# Nanobody edits against GrpE

The target is the nucleotide exchange factor GrpE from Mycoplasmopsis.

Target sequence: MGFNIVSKQFENLLEENGVQLIRPELNTEFNPEFQEAIDFKEDSESHNKVLKVVRLGFSLNGRVVVPASVILSKKISN

Starting nanobody, numbered sequentially along the chain: DVQLVESGGGLVQPGGSLRLSCAASESFVSRHSMAWYRQGPGEQRELVAVIFRLGGLSYADSVKGRFTISRDNAKNMVYLLMSNLRPEDTAVYYCNRFGGTPWGQGTQVTVSS

Computed backbone of the complex, before any changes:
């Protein structure tokens, strides 16, 4: 009994009903159309990149209903 | 649809202070990271300050140490306390969730001697 099998069945059911999950990739640019930044962390290398996905989002029939919640990098400037 | 109403702008002398207010629909402020933006004459709209949902604060370099963003979740209000105002702070100020659209009417701040 594998967790991945149950998760895929659930995701397939969501897609069959017009629901698509929003799964930001780490270290990509913040995209406020699909994401909401809920906090930031200082980082020596990057700025405004997705450091952590706290909650997945979803869209229904092509319209974002809940944006993904992310934590963004904020480069230490001084 | 959410409604955001900015207020508290006005004419002020250099060195003066103003507090801007942003009233939002019920629960909107507690559910989102909130931001103030501004747009000066002939300029693009710029981010001024952010209060993140989890409490982090971020400010544009041009306003650090002079402006303070805050919120009152119970009243669905966001505030921008502006002190030591300069002529270059003259702009229409807008409130929204961080990264959000569309924009409201804004509130005009004019700093002139």

Every effect rests on a model's appraisal of the interface, so structures and outcomes alike are computed, not measured.

## Arg31 to Lys, Ser58 to Gln, Arg97 to Ile

With one edit in each of the nanobody's three binding loops (CDRs), predicted binding is essentially unchanged. The model cannot place this candidate or the starting design reliably on GrpE, so there are no contacts to compare. The starting design remains the reference, the best design so far, on which each candidate is built.

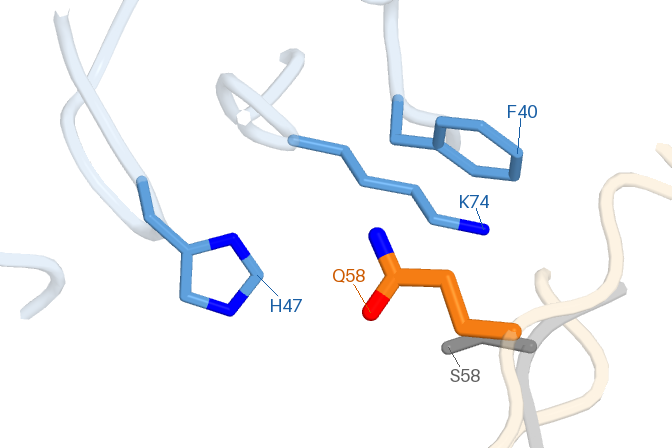
Ser58 to Gln with target Phe40, His47 and Lys74, showing the old side chain in gray, the new in orange and target residues in blue. Here and below, any dashes link polar atoms that lie close in one sampled model; a bond that most other predictions lack is treated as absent in the text.

## Ser33 to Pro, Phe98 to Arg, Gly99 to Asn

This candidate, edited once in CDR1 and twice in CDR3, ranks lower. Proline removes a backbone NH, and arginine puts a charge in place of an aromatic ring. With the placement still uncertain, no contact explains the decline.

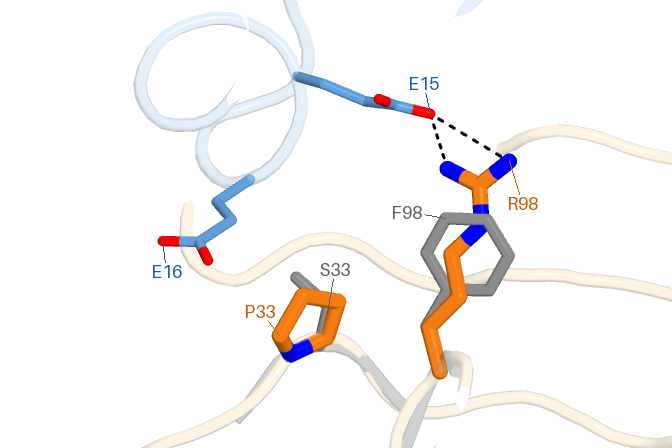
Phe98 to Arg and Ser33 to Pro with target Glu15 and Glu16, the old binder superposed on the new pose.

## Ser33 to Thr, Arg53 to Phe, Gly56 to Leu

These edits to CDR1 and CDR2 are disfavored by the calculation. All three add hydrophobic character, but no dependable binding mode emerges, and the cause stays open.

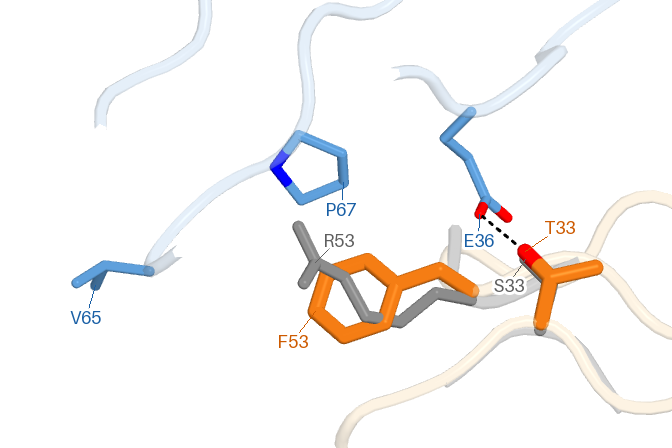
Arg53 to Phe and Ser33 to Thr with target Glu36, Val65 and Pro67, the old binder superposed on the new pose.

## Leu54 to Gln, Gly56 to Asp, Ser58 to Gly

Predicted affinity is lower with these three CDR2 edits. The loop trades a hydrophobic side chain for a polar one and gains a negative charge, but the complex is too uncertain to interpret.

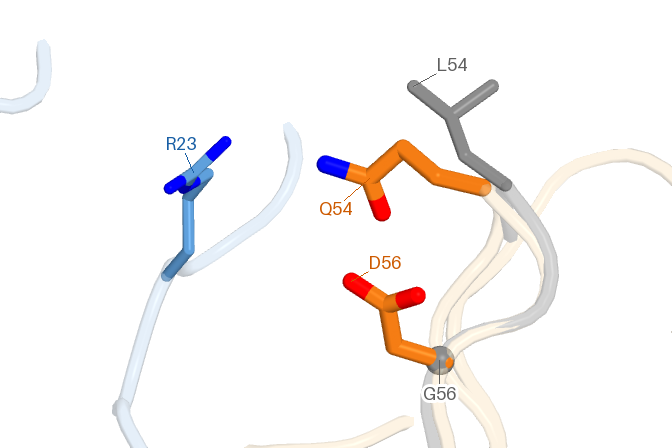
Leu54 to Gln and Gly56 to Asp with target Arg23, the old binder superposed on the new pose.

## Ser33 to Asp, Phe52 to His, Leu57 to Asp

Two new aspartates and a histidine across CDR1 and CDR2 are expected to reduce affinity. Two hydrophobic side chains are lost, though again there are no trustworthy contacts to account for the result.

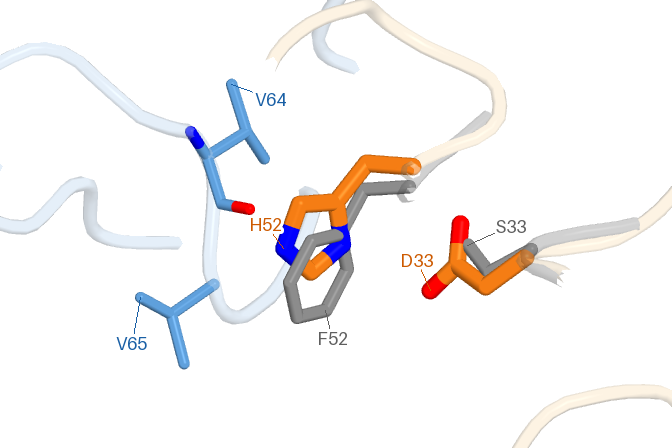
Phe52 to His and Ser33 to Asp with target Val64 and Val65, the old binder superposed on the new pose.

## Gly56 to Ser

With this single CDR2 edit, predicted binding is greatly improved. The nanobody now settles into a well-defined position, where Ser56 hydrogen bonds to target Asp39 and rests against target Phe40.

A hydroxyl is a good partner for a carboxylate, and serine also restricts the backbone more than glycine does. Either property could help hold CDR2 against the target strand. This candidate becomes the reference.

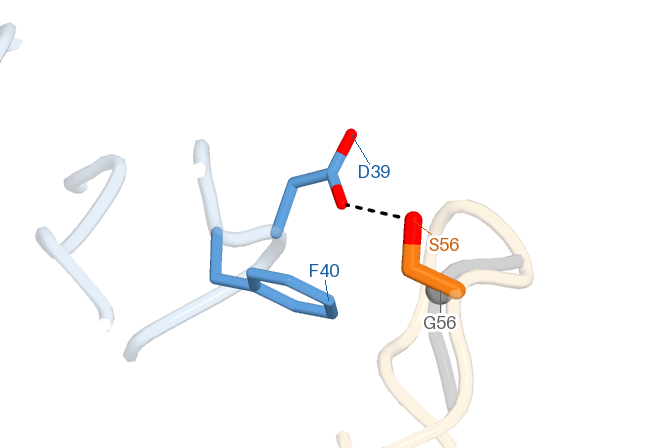
Gly56 to Ser with target Asp39 and Phe40.

## Leu54 to Ile, Leu57 to Val, Phe98 to Ile

Placing three beta-branched residues in CDR2 and CDR3 makes the candidate rank far lower, and its placement becomes uncertain. In the reference, Leu54 forms a backbone-to-backbone hydrogen bond with target Ile38 and lies against Ile38 and Asp39. Phe98 covers target Phe30 and Ala37, while Leu57 only grazes target Phe40.

Branching next to the backbone may disturb the pairing at 54, or isoleucine may cover too little at 98. The combined edits cannot separate these explanations.

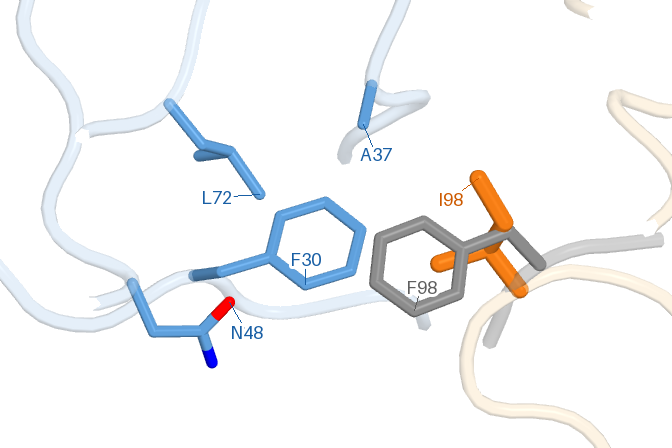
Phe98 to Ile with target Phe30, Ala37, Asn48 and Leu72.

## Arg31 to Tyr, His32 to Gln, Ser33 to His

Rewriting this stretch of CDR1 is strongly disfavored by the calculation. Arg31 scarcely reaches target Glu36 in the reference, but His32 both contacts and hydrogen bonds to it. Ser33 bonds to Glu36 through its own backbone, and also to the backbone of target Ala37.

No reliable arrangement survives the edits. A plausible reading is that these close polar contacts depend on side-chain size and geometry.

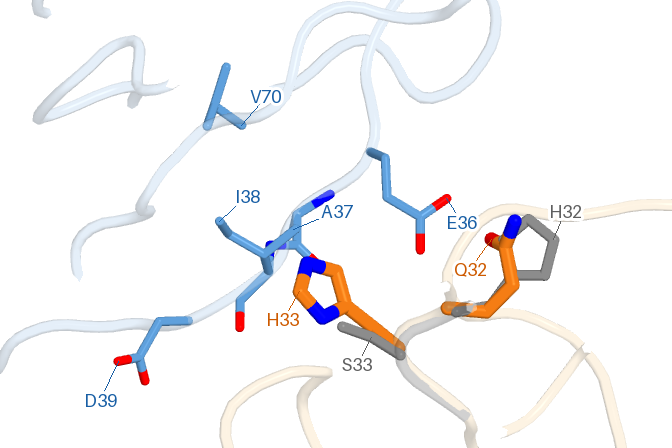
Ser33 to His and His32 to Gln with target Glu36, Ala37, Ile38, Asp39 and Val70, the variant superposed on the earlier pose.

## Arg53 to Ile, Leu57 to Glu, Phe98 to Tyr

Predicted affinity is higher with these edits to CDR2 and CDR3. Arg53 contacts target Ile38 and pairs with its backbone, but also brings a positive charge close to target Arg55. Ile53 gives up that backbone bond, sheds the charge and lies against target Glu36 and Ile38.

Tyr98 keeps the ring contacts with target Phe30 and Ala37 and adds a hydrogen bond to target Asn48. Glu57, like leucine, only brushes target Phe40. The unedited binder Arg97 gains hydrogen bonds to the backbone of target Pro32 and Gln35.

Less repulsion and the new bonds could each contribute. All three edits pass into the new reference.

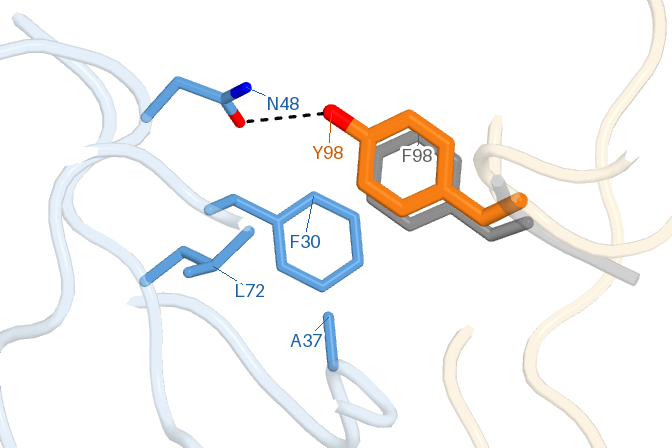
Phe98 to Tyr with target Phe30, Ala37, Asn48 and Leu72.

## Ser33 to Ile

This CDR1 edit alone sharply reduces predicted binding. Serine's hydrogen bonds to target Glu36 and the Ala37 backbone give way to an ill-defined complex. Isoleucine has no hydroxyl and is much bulkier, so the site probably needs a small polar residue that can sit close to the strand.

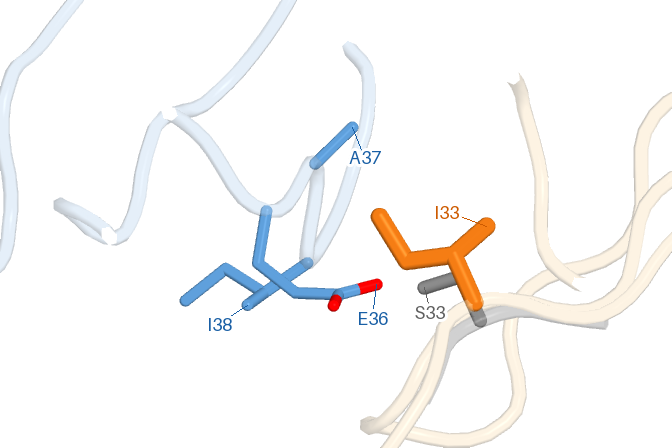
Ser33 to Ile with target Glu36, Ala37 and Ile38, the variant superposed on the earlier pose.

## Phe52 to Leu, Leu54 to Tyr, Ser56 to Asp

The candidate with these CDR2 edits ranks far lower, and the model can no longer position it. In the reference, Phe52 spans target Ala37 through Phe40, Leu54 pairs with the backbone of target Ile38, and Ser56 bonds to target Asp39.

Aspartate at 56 would face another carboxylate, making repulsion a likely factor. The smaller Leu52 and larger Tyr54 may also spoil the fit.

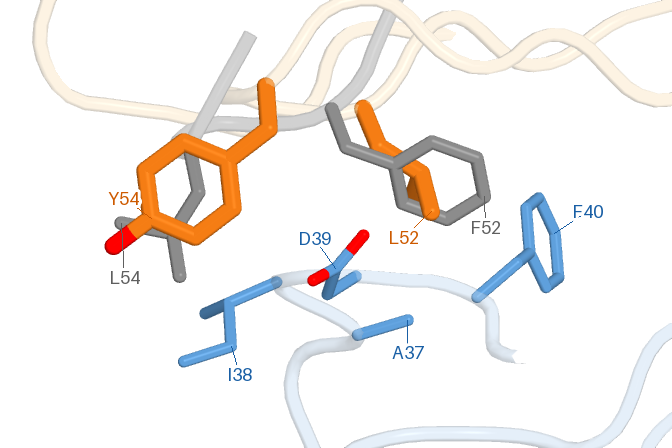
Phe52 to Leu and Leu54 to Tyr with target Ala37, Ile38, Asp39 and Phe40.

## Tyr98 to Glu

On its own, this CDR3 edit is expected to reduce affinity greatly. Tyrosine covers target Phe30 and Ala37 and bonds to target Asn48, whereas glutamate yields no dependable pose. A carboxylate can accept hydrogen bonds, but it is probably a poor substitute for a ring on this nonpolar patch.

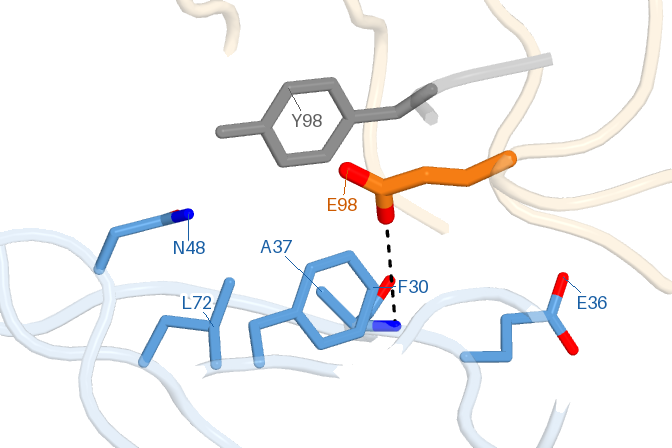
Tyr98 to Glu with target Phe30, Glu36, Ala37, Asn48 and Leu72.

## Phe52 to Ile, Glu57 to Trp, Ser58 to Ala

Predicted affinity is much lower for this CDR2 combination, whose placement is unresolved. It removes the Phe52 ring from target Ala37 through Phe40. It also removes the hydroxyl of Ser58, a residue that contacts target Phe40 and Lys74 and hydrogen bonds to the lysine. Either loss could matter, as could tryptophan's bulk at the peripheral position 57.

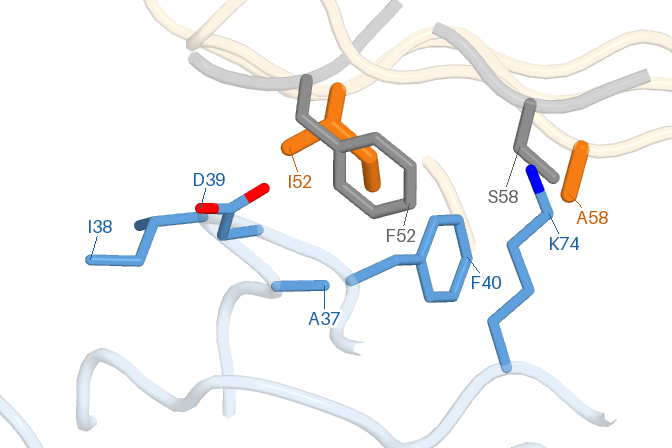
Phe52 to Ile and Ser58 to Ala with target Ala37, Ile38, Asp39, Phe40 and Lys74.

## Glu57 to Leu, Ser58 to Tyr, Tyr59 to Phe

These three neighboring CDR2 edits are favored by the calculation. Tyr58 lies against target Phe40 and Lys74 as serine did, though without the hydrogen bond. Binder Tyr98 now bonds to Lys74, while binder Arg97 loses its bond to the target Gln35 backbone.

The restored Leu57 still only grazes target Phe40. Tyr59 had marginal contact with target Lys74, and Phe59 makes no consistent contact. A ring at 58 should suit both an aromatic neighbor and lysine's long side chain, but its contribution is not isolated. The candidate becomes the reference with all three edits.

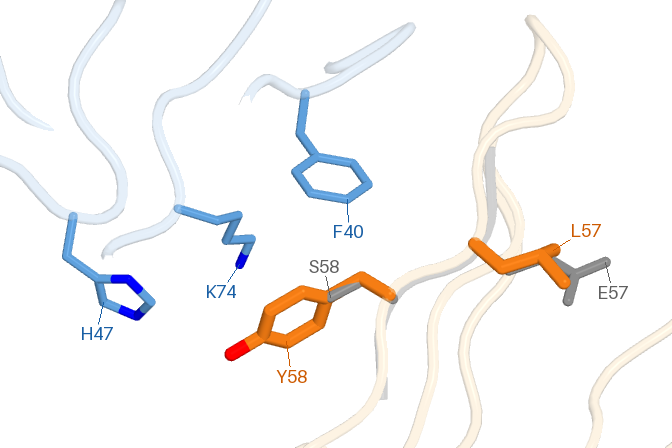
Ser58 to Tyr and Glu57 to Leu with target Phe40, His47 and Lys74.

## Ser33 to Asn, Phe52 to Tyr, Leu57 to Phe

Enlarging these three side chains in CDR1 and CDR2 strongly reduces predicted binding and leaves no clear binding mode. Asparagine is polar but may be too large for serine's place beside target Glu36 and Ala37. Tyrosine's hydroxyl may not fit where Phe52 meets target Ala37 through Phe40. Leu57 has little contact to lose, though its edit cannot be ruled out.

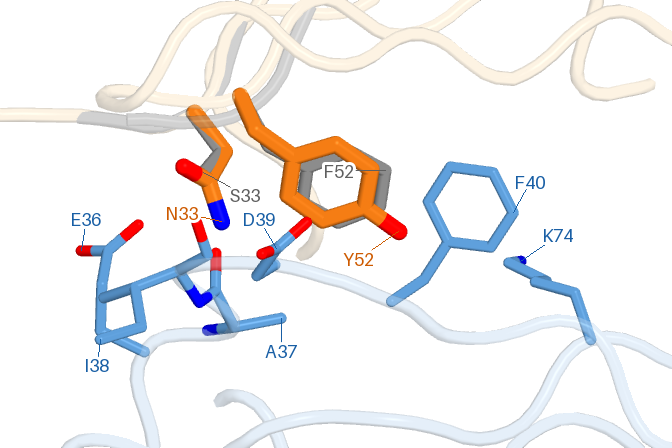
Phe52 to Tyr and Ser33 to Asn with target Glu36 through Phe40 and Lys74, the variant superposed on the earlier pose.

## Phe52 to His, Leu57 to Trp, Tyr58 to Gln

This set of CDR2 edits ranks far below the reference and cannot be placed reliably. Phe52 and Tyr58 both contact target Phe40, so making both smaller and more polar plausibly weakens the packing around it. Tryptophan again adds bulk where the reference hardly meets the target.

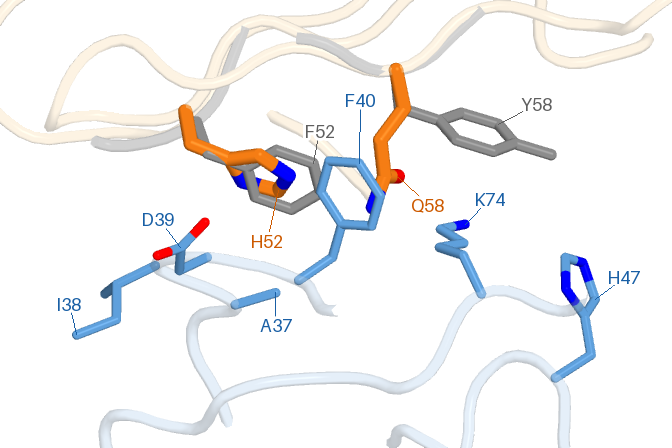
Phe52 to His and Tyr58 to Gln with target Ala37 through Phe40, His47 and Lys74, the variant superposed on the earlier pose.

## Phe52 to Ile, Arg97 to Lys, Gly99 to Val

The calculation strongly disfavors this CDR2 edit with two in CDR3, and the pose becomes uncertain. In the reference, Arg97 only skims target Pro32 and Glu36, and Gly99 skims Pro32. Losing the broad contact of Phe52 with the target strand is the obvious suspect, although valine at 99 could also distort CDR3.

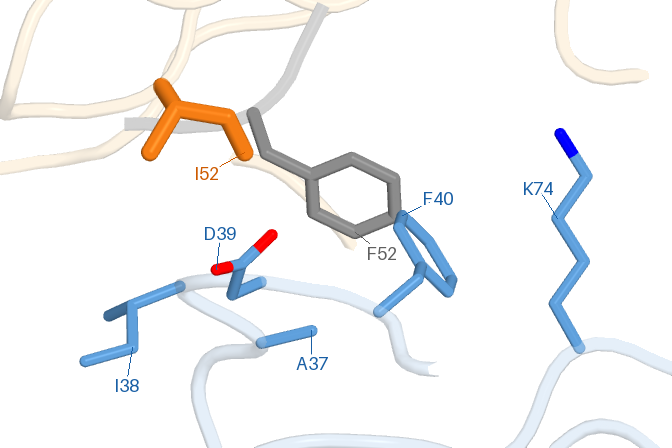
Phe52 to Ile with target Ala37 through Phe40 and Lys74.

## Phe52 to Met

With only this CDR2 edit, the candidate ranks lower. Methionine still reaches target Ala37 through Phe40, but neighboring contacts shift. Binder Val50 now meets target Phe40, and the Leu57 backbone bonds to target Lys74. Tyr58 moves from Lys74 to target His47, and Tyr98 loses its bond to Lys74.

A flexible side chain can evidently touch the same residues, but the flat, rigid ring seems to support a better arrangement. The reference keeps Phe52.

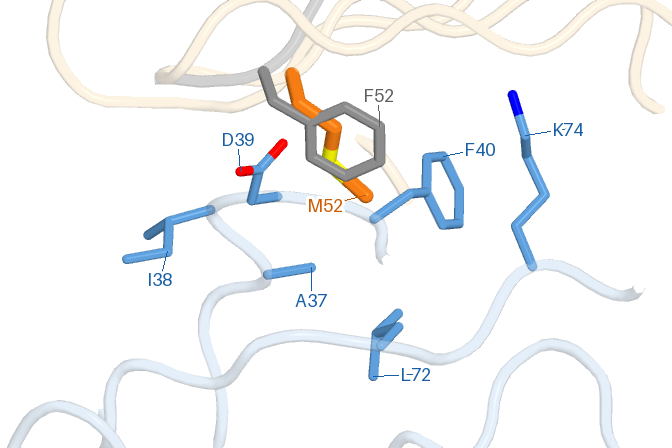
Phe52 to Met with target Ala37 through Phe40, Leu72 and Lys74.

## What the predictions favor against GrpE

The best design carries Arg53 to Ile, Gly56 to Ser, Ser58 to Tyr, Tyr59 to Phe and Phe98 to Tyr. It ranks far higher than the start, and its interface is modelled with confidence.

Final sequence: DVQLVESGGGLVQPGGSLRLSCAASESFVSRHSMAWYRQGPGEQRELVAVIFILGSLYFADSVKGRFTISRDNAKNMVYLLMSNLRPEDTAVYYCNRYGGTPWGQGTQVTVSS

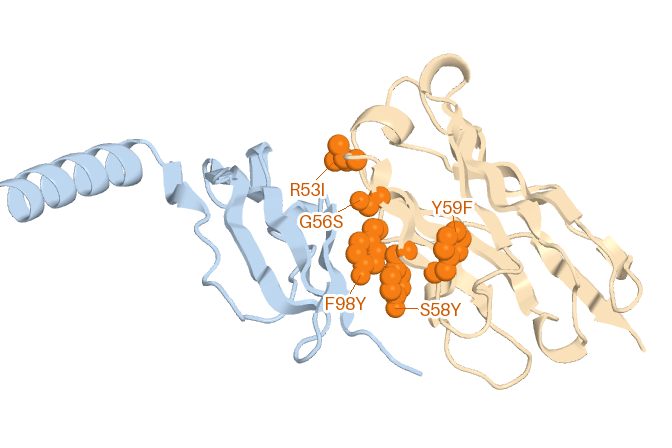
The whole final complex, with the target pale blue, the binder pale orange and side chains that differ from the start as orange spheres.

The predictions favor a binder that follows the target from Glu36 to Phe40. Small polar side chains suit the two ends: Ser33 bonds to target Glu36 and Ala37, with His32 also engaging Glu36, and Ser56 bonds to target Asp39. Between them, phenylalanine is preferred at 52, while Ile53 and Leu54 supply nonpolar contact with target Ile38 and Leu54 pairs with its backbone.

Aromatic rings complete the interface, with Tyr58 on target Phe40 and Lys74, and Tyr98 on target Phe30 and Ala37 while bonding to Lys74. Binder positions 57 and 59 make little direct contact.

Single edits support serine at 56 and argue against a bulky hydrophobic residue at 33, an acidic one at 98, and trading the ring at 52 for a flexible chain. Less certainly, because the evidence comes from combined edits, the predictions favor avoiding like charges: a positive residue at 53 near target Arg55, or a negative one at 56 beside target Asp39.